Nanobody substitutions against a Trm112p-domain-containing protein

Our target is a Trm112p-domain-containing protein from Agaricomycetes.

The target sequence: MVRLITHNILACHAKGCTSNNFPLQFQDVSIELREAEFNADFLRGFLPRLEWPALVGAARQLGDTSLPEEQPEMIDDEFLQKLHHVLLEIHVEEGAMVCPNCKHVYPISNGIPNMLLAEHEIG

The starting nanobody, numbered sequentially along the chain: QVQLVESGGGLVQAGGSLRLSCAASGFTLSFADTYWYRQAPGKEREWVAAIFFPGYPTEYADSVKGRFTISRDNAKNTVYLQMNSLKPEDTAVYYCYVLYDRSYWGQGTQVTVSA

Structure prediction before any mutation:
């Protein structure tokens, strides 16, 4: 299912699309909130892998403004709870992700993005 | 290069069991969402099971819930589908699908369940 933890690593891979291809932009999406098991140790370990500006931007596109604009240096449980909700509990069920560079459209249906490219579209 | 290789398919009688494997190279599966899909002849691919980043429960299609179990072995960078109490309607090509920096599909492995 598309979650912001997954979105934070997805880039466009269409042929010839080699810059400004991340993050993908949501278009006409519907979301579902679903509880996930909280794991503080996982979240602390995953923080260094996050593209923070992309995460905050995507969250705002989906209507969540709880994360600070800059990644905090002090990590407490209150912050980790907000991060958990944003990364793992917002599910994009329908709509699309669109490359900001080449405008290629990756449809989302039943929470699954269609990231398939024909062989001639793979760069 | 990222590659996914499914194995473990075969012919089995109804009520039997098989374990499918999806071995990955070129990235670490524990940082990806991994799905099993299946496609019966003349039908569209359908979702079967999913295993996610740590901290999230595994999920199953209603048709396999209680019979199939998805798991991951991080040391072997492999995801498994344990299929128990197999039925003829479980006959299909089973595909590993990984969503990481892009989507990846394996080549598929045939499962045939005879009456």
């Amino acid at each position: 299912m598309v979650r912001l933890i997954t979105h934070n690593i997805l880039a466009c891979h269409a042929k010839g699309c080699t810059s400004n291809n991340f993050p993908l932009q949501f278009q006409d999406v519907s979301i579902e909130l679903r509880e996930a098991e909280f794991n503080a140790d996982f979240l602390r370990g995953f923080l260094p892998r996050l593209e923070w500006p992309a995460l905050v931007g995507a969250a705002r596109q989906l209507g969540d403004t709880s994360l600070p604009e800059e990644q905090p240096e002090m990590i407490d449980d209150e912050f980790l709870q907000k991060l958990h909700h944003v990364l793992l509990e917002i599910h994009v069920e329908e709509g699309a992700m669109v490359c900001p560079n080449c405008k290629h459209v990756y449809p989302i249906s039943n929470g699954i993005p269609n990231m398939l490219l024909a062989e001639h579209e793979i760069g | 290069q990222v590659q996914l290789v499914e194995s473990g398919g075969g012919l089995v009688q109804a009520g039997g069991s098989l374990r499918l494997s999806c071995a990955a190279s070129g990235f670490t599966l524990s940082f990806a969402d991994t799905y099993w899909y299946r496609q019966a002849p003349g039908k569209e691919r359908e979702w079967v099971a999913a295993i996610f980043f740590p901290g999230y429960p595994t999920e199953y299609a209603d048709s396999v819930k209680g019979r199939f179990t998805i798991s991951r072995d991080n040391a072997k960078n492999t995801v498994y589908l344990q299929m128990n109490s197999l039925k003829p309607e479980d006959t299909a090509v089973y595909y590993c699908y990984v969503l990481y920096d892009r989507s990846y599909w394996g080549q598929g492995t045939q499962v045939t369940v005879s009456a």

Every structure here is computed, as is every judgment that a change strengthens, weakens or preserves binding; nothing is measured.

We begin with two substitutions in the starting nanobody, our first parent: D33I in CDR1 and P54L in CDR2. D33 forms a salt bridge with the target's R3 and a hydrogen bond with its T6, while P54 rests against the target's F42. The pair is flagged for a possible loss of affinity, so we keep the parent. The variant has no reliable pose to inspect. Isoleucine cannot make aspartate's polar bonds, but with both changed together we cannot assign the blame.

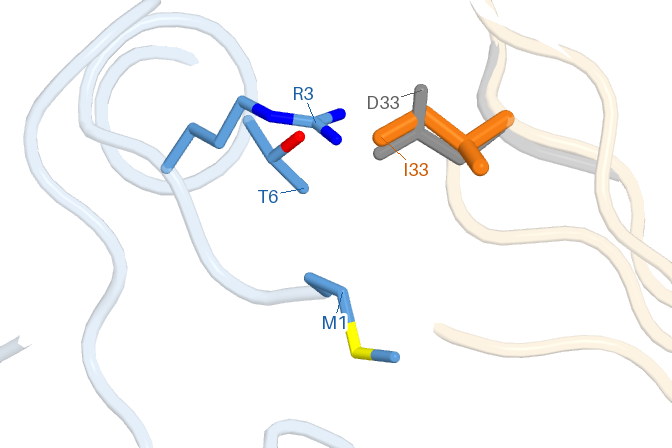
D33I near the target's M1, R3 and T6, with the variant laid onto the parent's pose, the old side chain in gray, the new one in orange and target residues in blue. Throughout, dashed lines are the polar contacts of just the one model drawn; the description keeps to bonds found in a majority of the models.

Round two makes P54I alone, again replacing the proline beside the target's F42. Its predicted effect on binding is unfavorable, and the parent stays. Again the model cannot place the nanobody with confidence. Isoleucine is hydrophobic too, so the loop may depend on proline's compact ring or its restricted backbone.

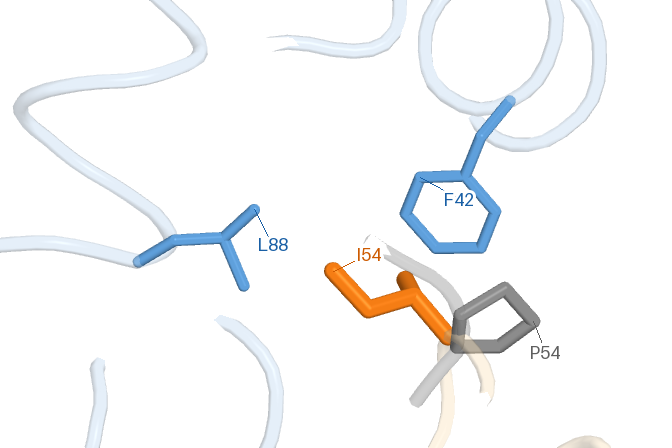
P54I, laid onto the parent's pose, near the target's F42 and L88.

Round three is P57E, further along CDR2, where the proline has no consistent contact with the target. Compared with the parent, the predicted outcome is a gain, and we carry E57 forward. The glutamate only grazes the target's R3. Elsewhere, the nanobody's L99 picks up the target's M115, its Y35 loses a hydrogen bond to the backbone of M1, and its Y56 stops packing against A36 and H91. A negative charge near R3 could help, but these contacts do not clearly explain the gain.

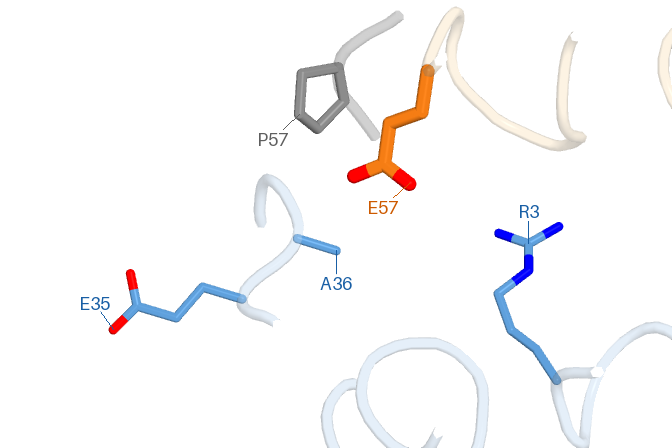
P57E with the target's R3, E35 and A36.

In round four we combine F52L and L99R. F52, in CDR2, lies against the target's M1, and L99, in CDR3, against its T6, L10 and M115. The outcome is a large predicted loss of binding, and neither substitution is kept. No dependable pose emerges. A long, positive arginine may fit poorly where leucine sat, although the two changes cannot be separated here.

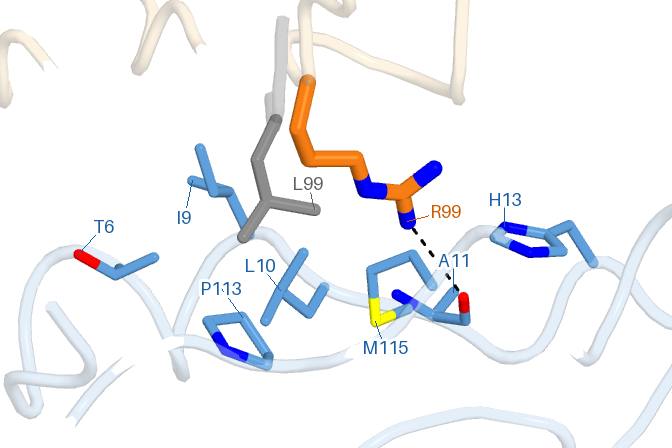
L99R among the target's T6, I9, L10, A11, H13, P113 and M115.

Round five changes neighbors in CDR3, with L99D and Y100D. L99 still touches the target's T6, L10 and M115, and Y100 leans on its I9. The prediction flags a possible gain in affinity, and this becomes the parent. D99 keeps L10 and M115 and adds a hydrogen bond to the target's H13, while D100 only brushes I9, L10 and H13. The nanobody's F31, F52 and F53 gain packing against F42, I112 and I9 respectively, while its E59 leaves M1 and its R102 eases off H13. The new hydrogen bond is a plausible contributor, but the credit belongs to the pair.

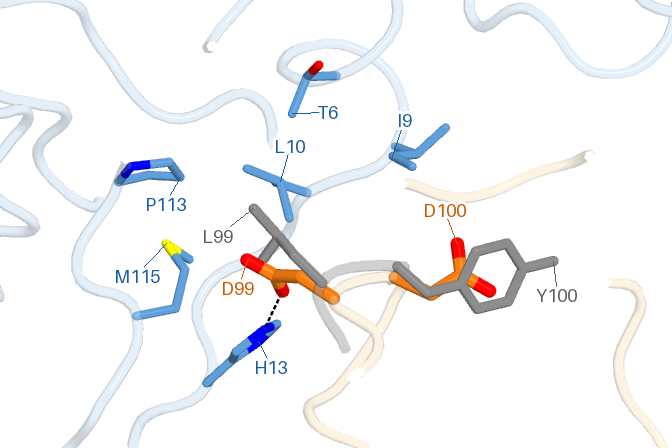
L99D and Y100D with the target's T6, I9, L10, H13, P113 and M115.

Round six pairs Y35V with D100V. Y35, in CDR1, sits against the target's I112, and D100 has only those light contacts with I9, L10 and H13. The computed effect on binding is strongly unfavorable, so the parent stands. The variant's placement is uncertain. Losing the large tyrosine may leave a gap, and losing the aspartate may unsettle CDR3; this round cannot tell us which matters.

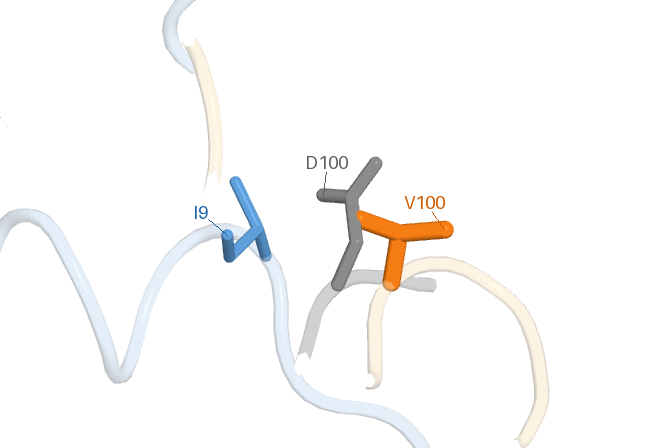
D100V beside the target's I9.

Round seven returns to CDR2 with P54Q. In this parent, the proline touches both F42 and L88 of the target. Against the parent, the modelled outcome is a heavy loss, and we set it aside. There is no trustworthy pose. A flexible, polar glutamine seems a poor match for that hydrophobic patch, but since isoleucine also lost ground, the simpler inference is that proline's shape matters.

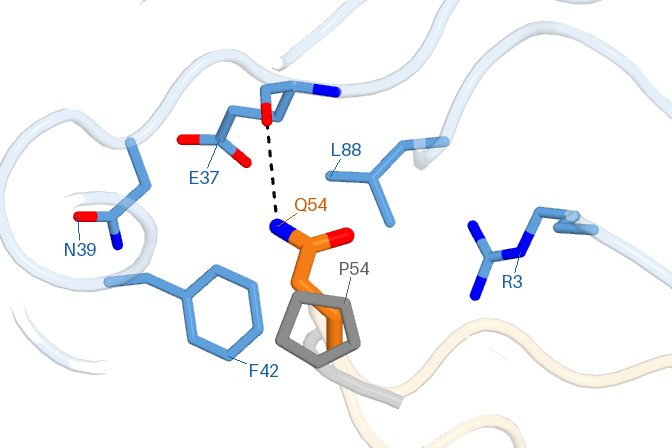
P54Q with the target's R3, E37, N39, F42 and L88.

Round eight replaces two aromatic residues, with Y35I and F52M. Y35 contacts the target's I112, and F52 contacts its M1 and I112. The result is a large drop in predicted binding, and the parent is unchanged. The model finds no convincing arrangement. Both new side chains are hydrophobic, so that property alone appears insufficient at one or both positions.

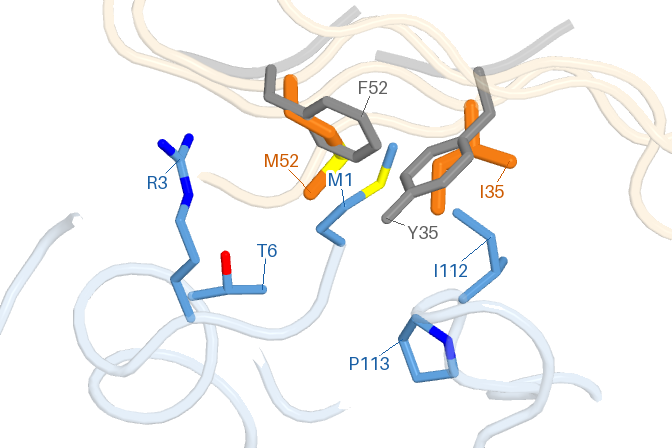
F52M and Y35I with the target's M1, R3, T6, I112 and P113.

Round nine is S103P in CDR3, where the serine now lies against the target's H13. It is flagged as a possible affinity gain, and we adopt it. Proline keeps the H13 contact, and the nanobody's D99 loses its packing against M115. Nothing new at the interface accounts for the improvement. Perhaps proline stiffens the loop in a shape that suits the target.

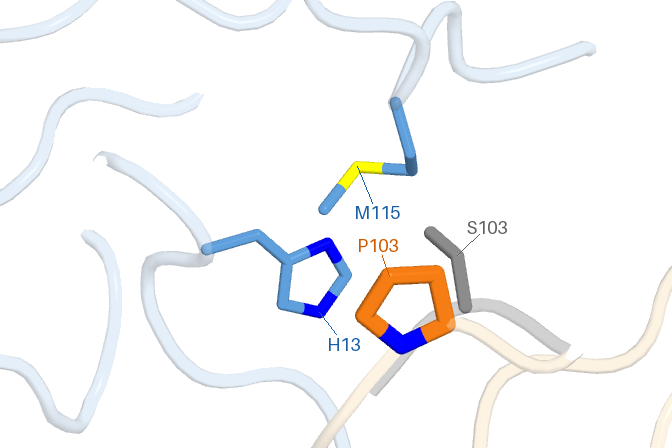
S103P beside the target's H13 and M115.

Round ten combines Y35L and P54V. By now Y35 only skims the target's I112 and P113, while P54 remains against its F42 and L88. The predicted effect on binding is very unfavorable, and we stay with the parent. No pose is reliable enough to read. Valine is close to proline in size but lacks its backbone constraint, though the missing tyrosine could equally be responsible.

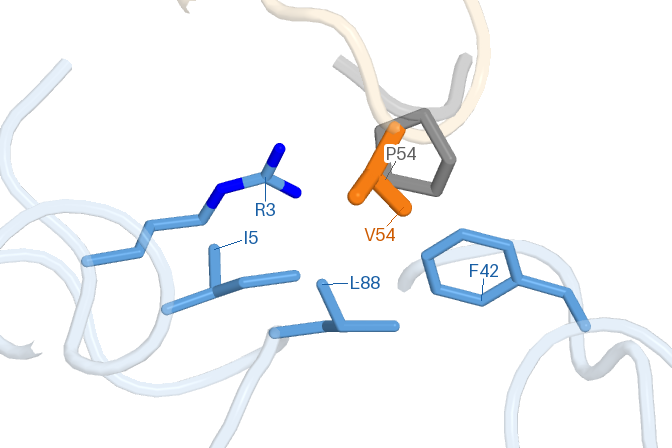
P54V with the target's R3, I5, F42 and L88.

Round eleven makes D33Y alone, replacing the aspartate that bonds to the target's R3 and T6. Relative to the parent, the computed binding outcome is a large loss, so D33 stays. The model cannot settle on a complex. Tyrosine can form hydrogen bonds, but it is bulky and uncharged, and the likely cost is the salt bridge to R3.

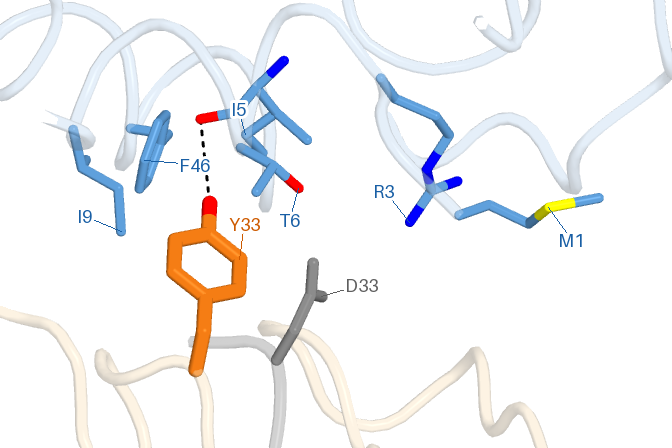
D33Y with the target's M1, R3, I5, T6, I9 and F46.

Round twelve adds a hydroxyl group in CDR2, with F53Y. F53 packs against the target's I5, F42 and F46, and its backbone forms a hydrogen bond with R3. The outcome is a steep loss of predicted binding, and we discard the substitution. We have no credible pose, but we can infer that this hydrophobic patch has no room, or no polar partner, for the hydroxyl.

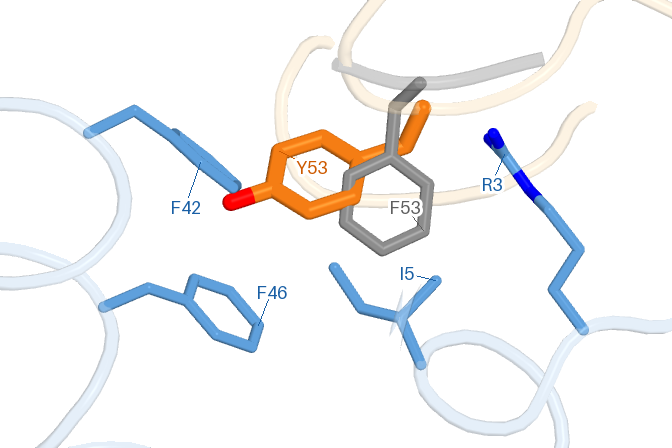
F53Y with the target's R3, I5, F42 and F46.

Round thirteen reverses a charge in CDR3, with R102E. The arginine is only just in reach of the target's H13. The prediction flags this as probably neutral for affinity, and the parent is retained. Glutamate touches H13 just as lightly. When opposite charges do about equally well, the side chain probably contributes little to the interface.

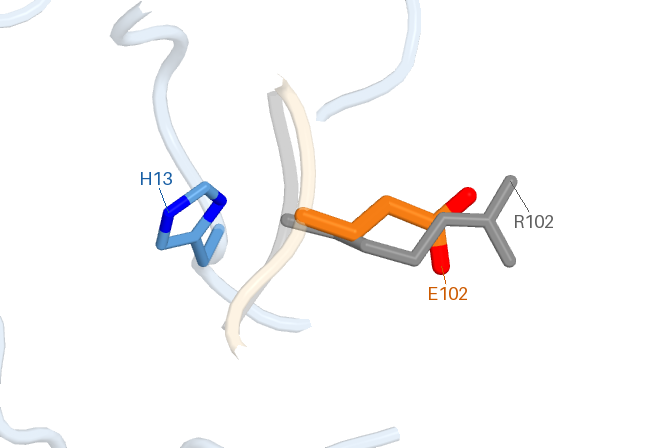
R102E beside the target's H13.

Round fourteen is Y35S on its own, at the tyrosine that lightly touches the target's I112 and P113. Its modelled effect on binding is sharply unfavorable, so we keep Y35. The variant cannot be placed with any certainty. Such faint contacts do not explain so large a loss. The ring may instead support the nanobody's own binding loops, which would also fit the losses in the pairs containing valine, isoleucine or leucine here.

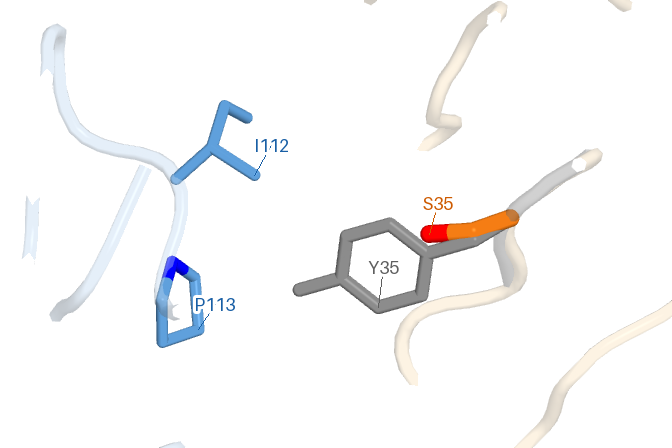
Y35S, laid onto the parent's pose, near the target's I112 and P113.

Round fifteen is F53M, replacing the phenylalanine that meets the target's I5, F42 and F46. With the parent as our comparison, the predicted outcome is a gain, and M53 is carried forward. Methionine preserves the backbone hydrogen bond to R3 and the packing against I5 and F46, but gives up F42. A slimmer, flexible, nonpolar side chain may fit this space more comfortably, consistent with the poor showing of the larger, more polar tyrosine.

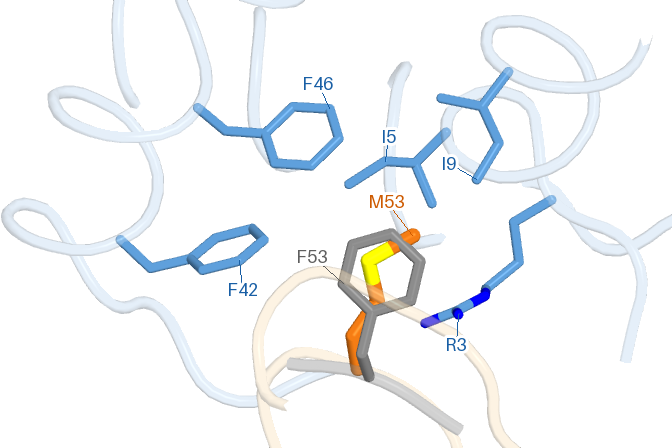
F53M with the target's R3, I5, I9, F42 and F46.

Round sixteen tries P54F, where the proline still sits against the target's F42 and L88. The outcome is a large loss of computed binding, and the parent stays. This time we can inspect a pose. Phenylalanine keeps both contacts and adds the target's N39. The nanobody's E57 and E59 gain salt bridges to R3 and R34 respectively, and its D99 packs against H13, but its D101 loses a backbone hydrogen bond to I9. So added contacts need not mean a better design. As with the other replacements here, the loss of proline's shape may be the problem, perhaps shifting how the whole nanobody sits.

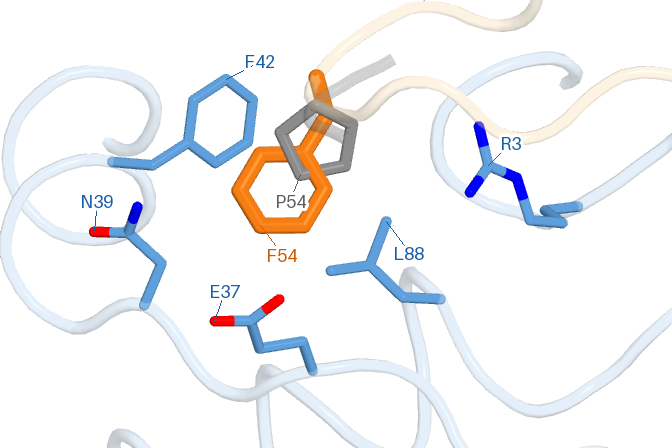
P54F with the target's R3, E37, N39, F42 and L88.

Round seventeen is F52A, removing the ring that lies against the target's M1 and I112. The prediction flags no real change in affinity, and we keep the parent. Alanine still touches M1 but loses I112. The nanobody's D33 and A50 now pack against M1 as its E57 lets go, and its Y35 packs against P113. The neighbors appear to compensate. The ring is therefore dispensable in this parent, which cautions us against blaming its removal for the earlier losses in pairs containing F52L or F52M.

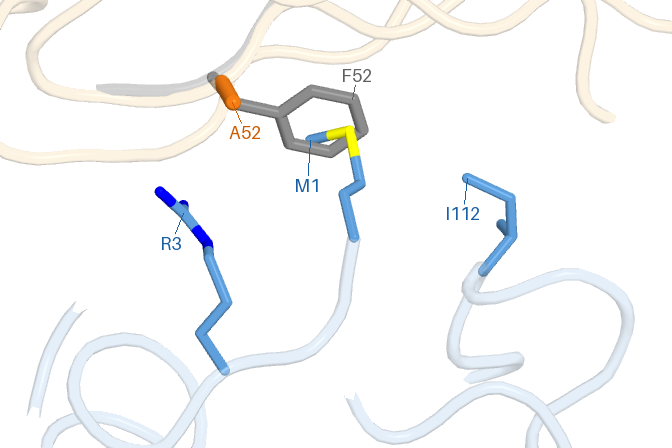
F52A with the target's M1, R3 and I112.

Round eighteen is D33S, again at the aspartate bonded to the target's R3 and T6. The expected effect on binding is strongly unfavorable, and the parent stands. No well-defined pose results. Serine is small and polar, yet it loses heavily, as tyrosine did. What both share with the earlier isoleucine is the lack of a negative charge, which points to the salt bridge.

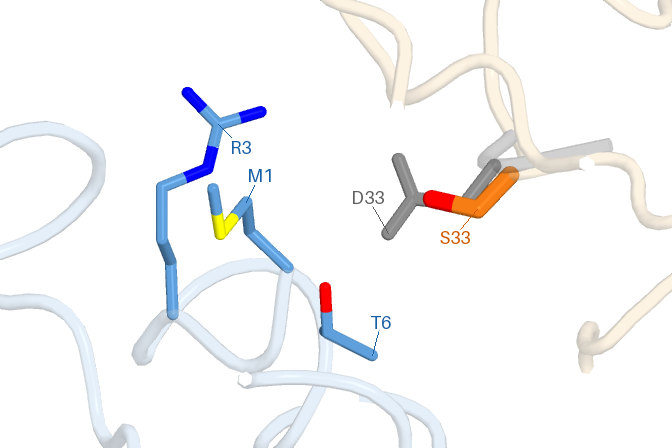
D33S with the target's M1, R3 and T6.

The best design overall is the one from round fifteen, carrying F53M, P57E, L99D, Y100D and S103P. Its predicted binding is far better than that of the starting nanobody, and its interface is modelled with confidence.

Its sequence: QVQLVESGGGLVQAGGSLRLSCAASGFTLSFADTYWYRQAPGKEREWVAAIFMPGYETEYADSVKGRFTISRDNAKNTVYLQMNSLKPEDTAVYYCYVDDDRPYWGQGTQVTVSA

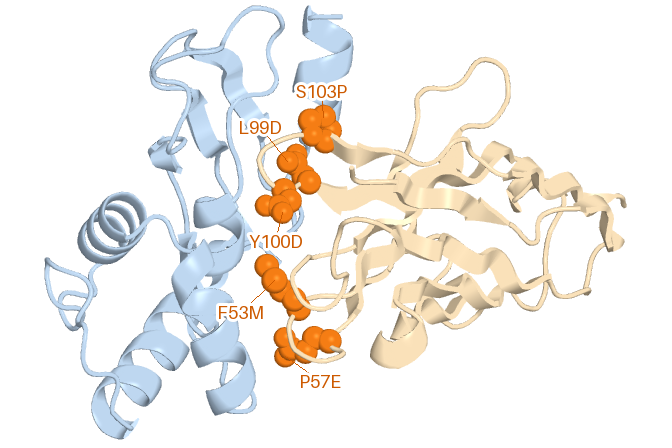
The whole final complex, with the target in pale blue, the nanobody in pale orange and the side chains that differ from the start as orange spheres.

So what does this target want? The predictions favor an aspartate at nanobody position 33, bonded to the target's R3 and T6. Next to it, they favor nonpolar cover for the target's helical I5, F42, F46 and L88, supplied by the nanobody's F31, M53 and P54. At 53, methionine is preferred to phenylalanine, and at 54 every alternative to proline fares worse. They also favor keeping Y35, despite its slight contact with the target, and a glutamate at 57, which ends up against the target's M1.

In CDR3, the predictions favor aspartates at 99 and 100, supported only as a pair, and proline at 103. D99 and P103 meet the target's H13, while the backbone of D101 bonds to its I9. In the framework, W47 covers the target's I112, and Y37 and W105 cover its L116, though none of these was varied. There is some latitude at nanobody positions 52 and 102, which tolerate alanine and glutamate respectively. What the predictions advise against is removing the charge at 33, shrinking Y35, putting tyrosine at 53 or replacing P54.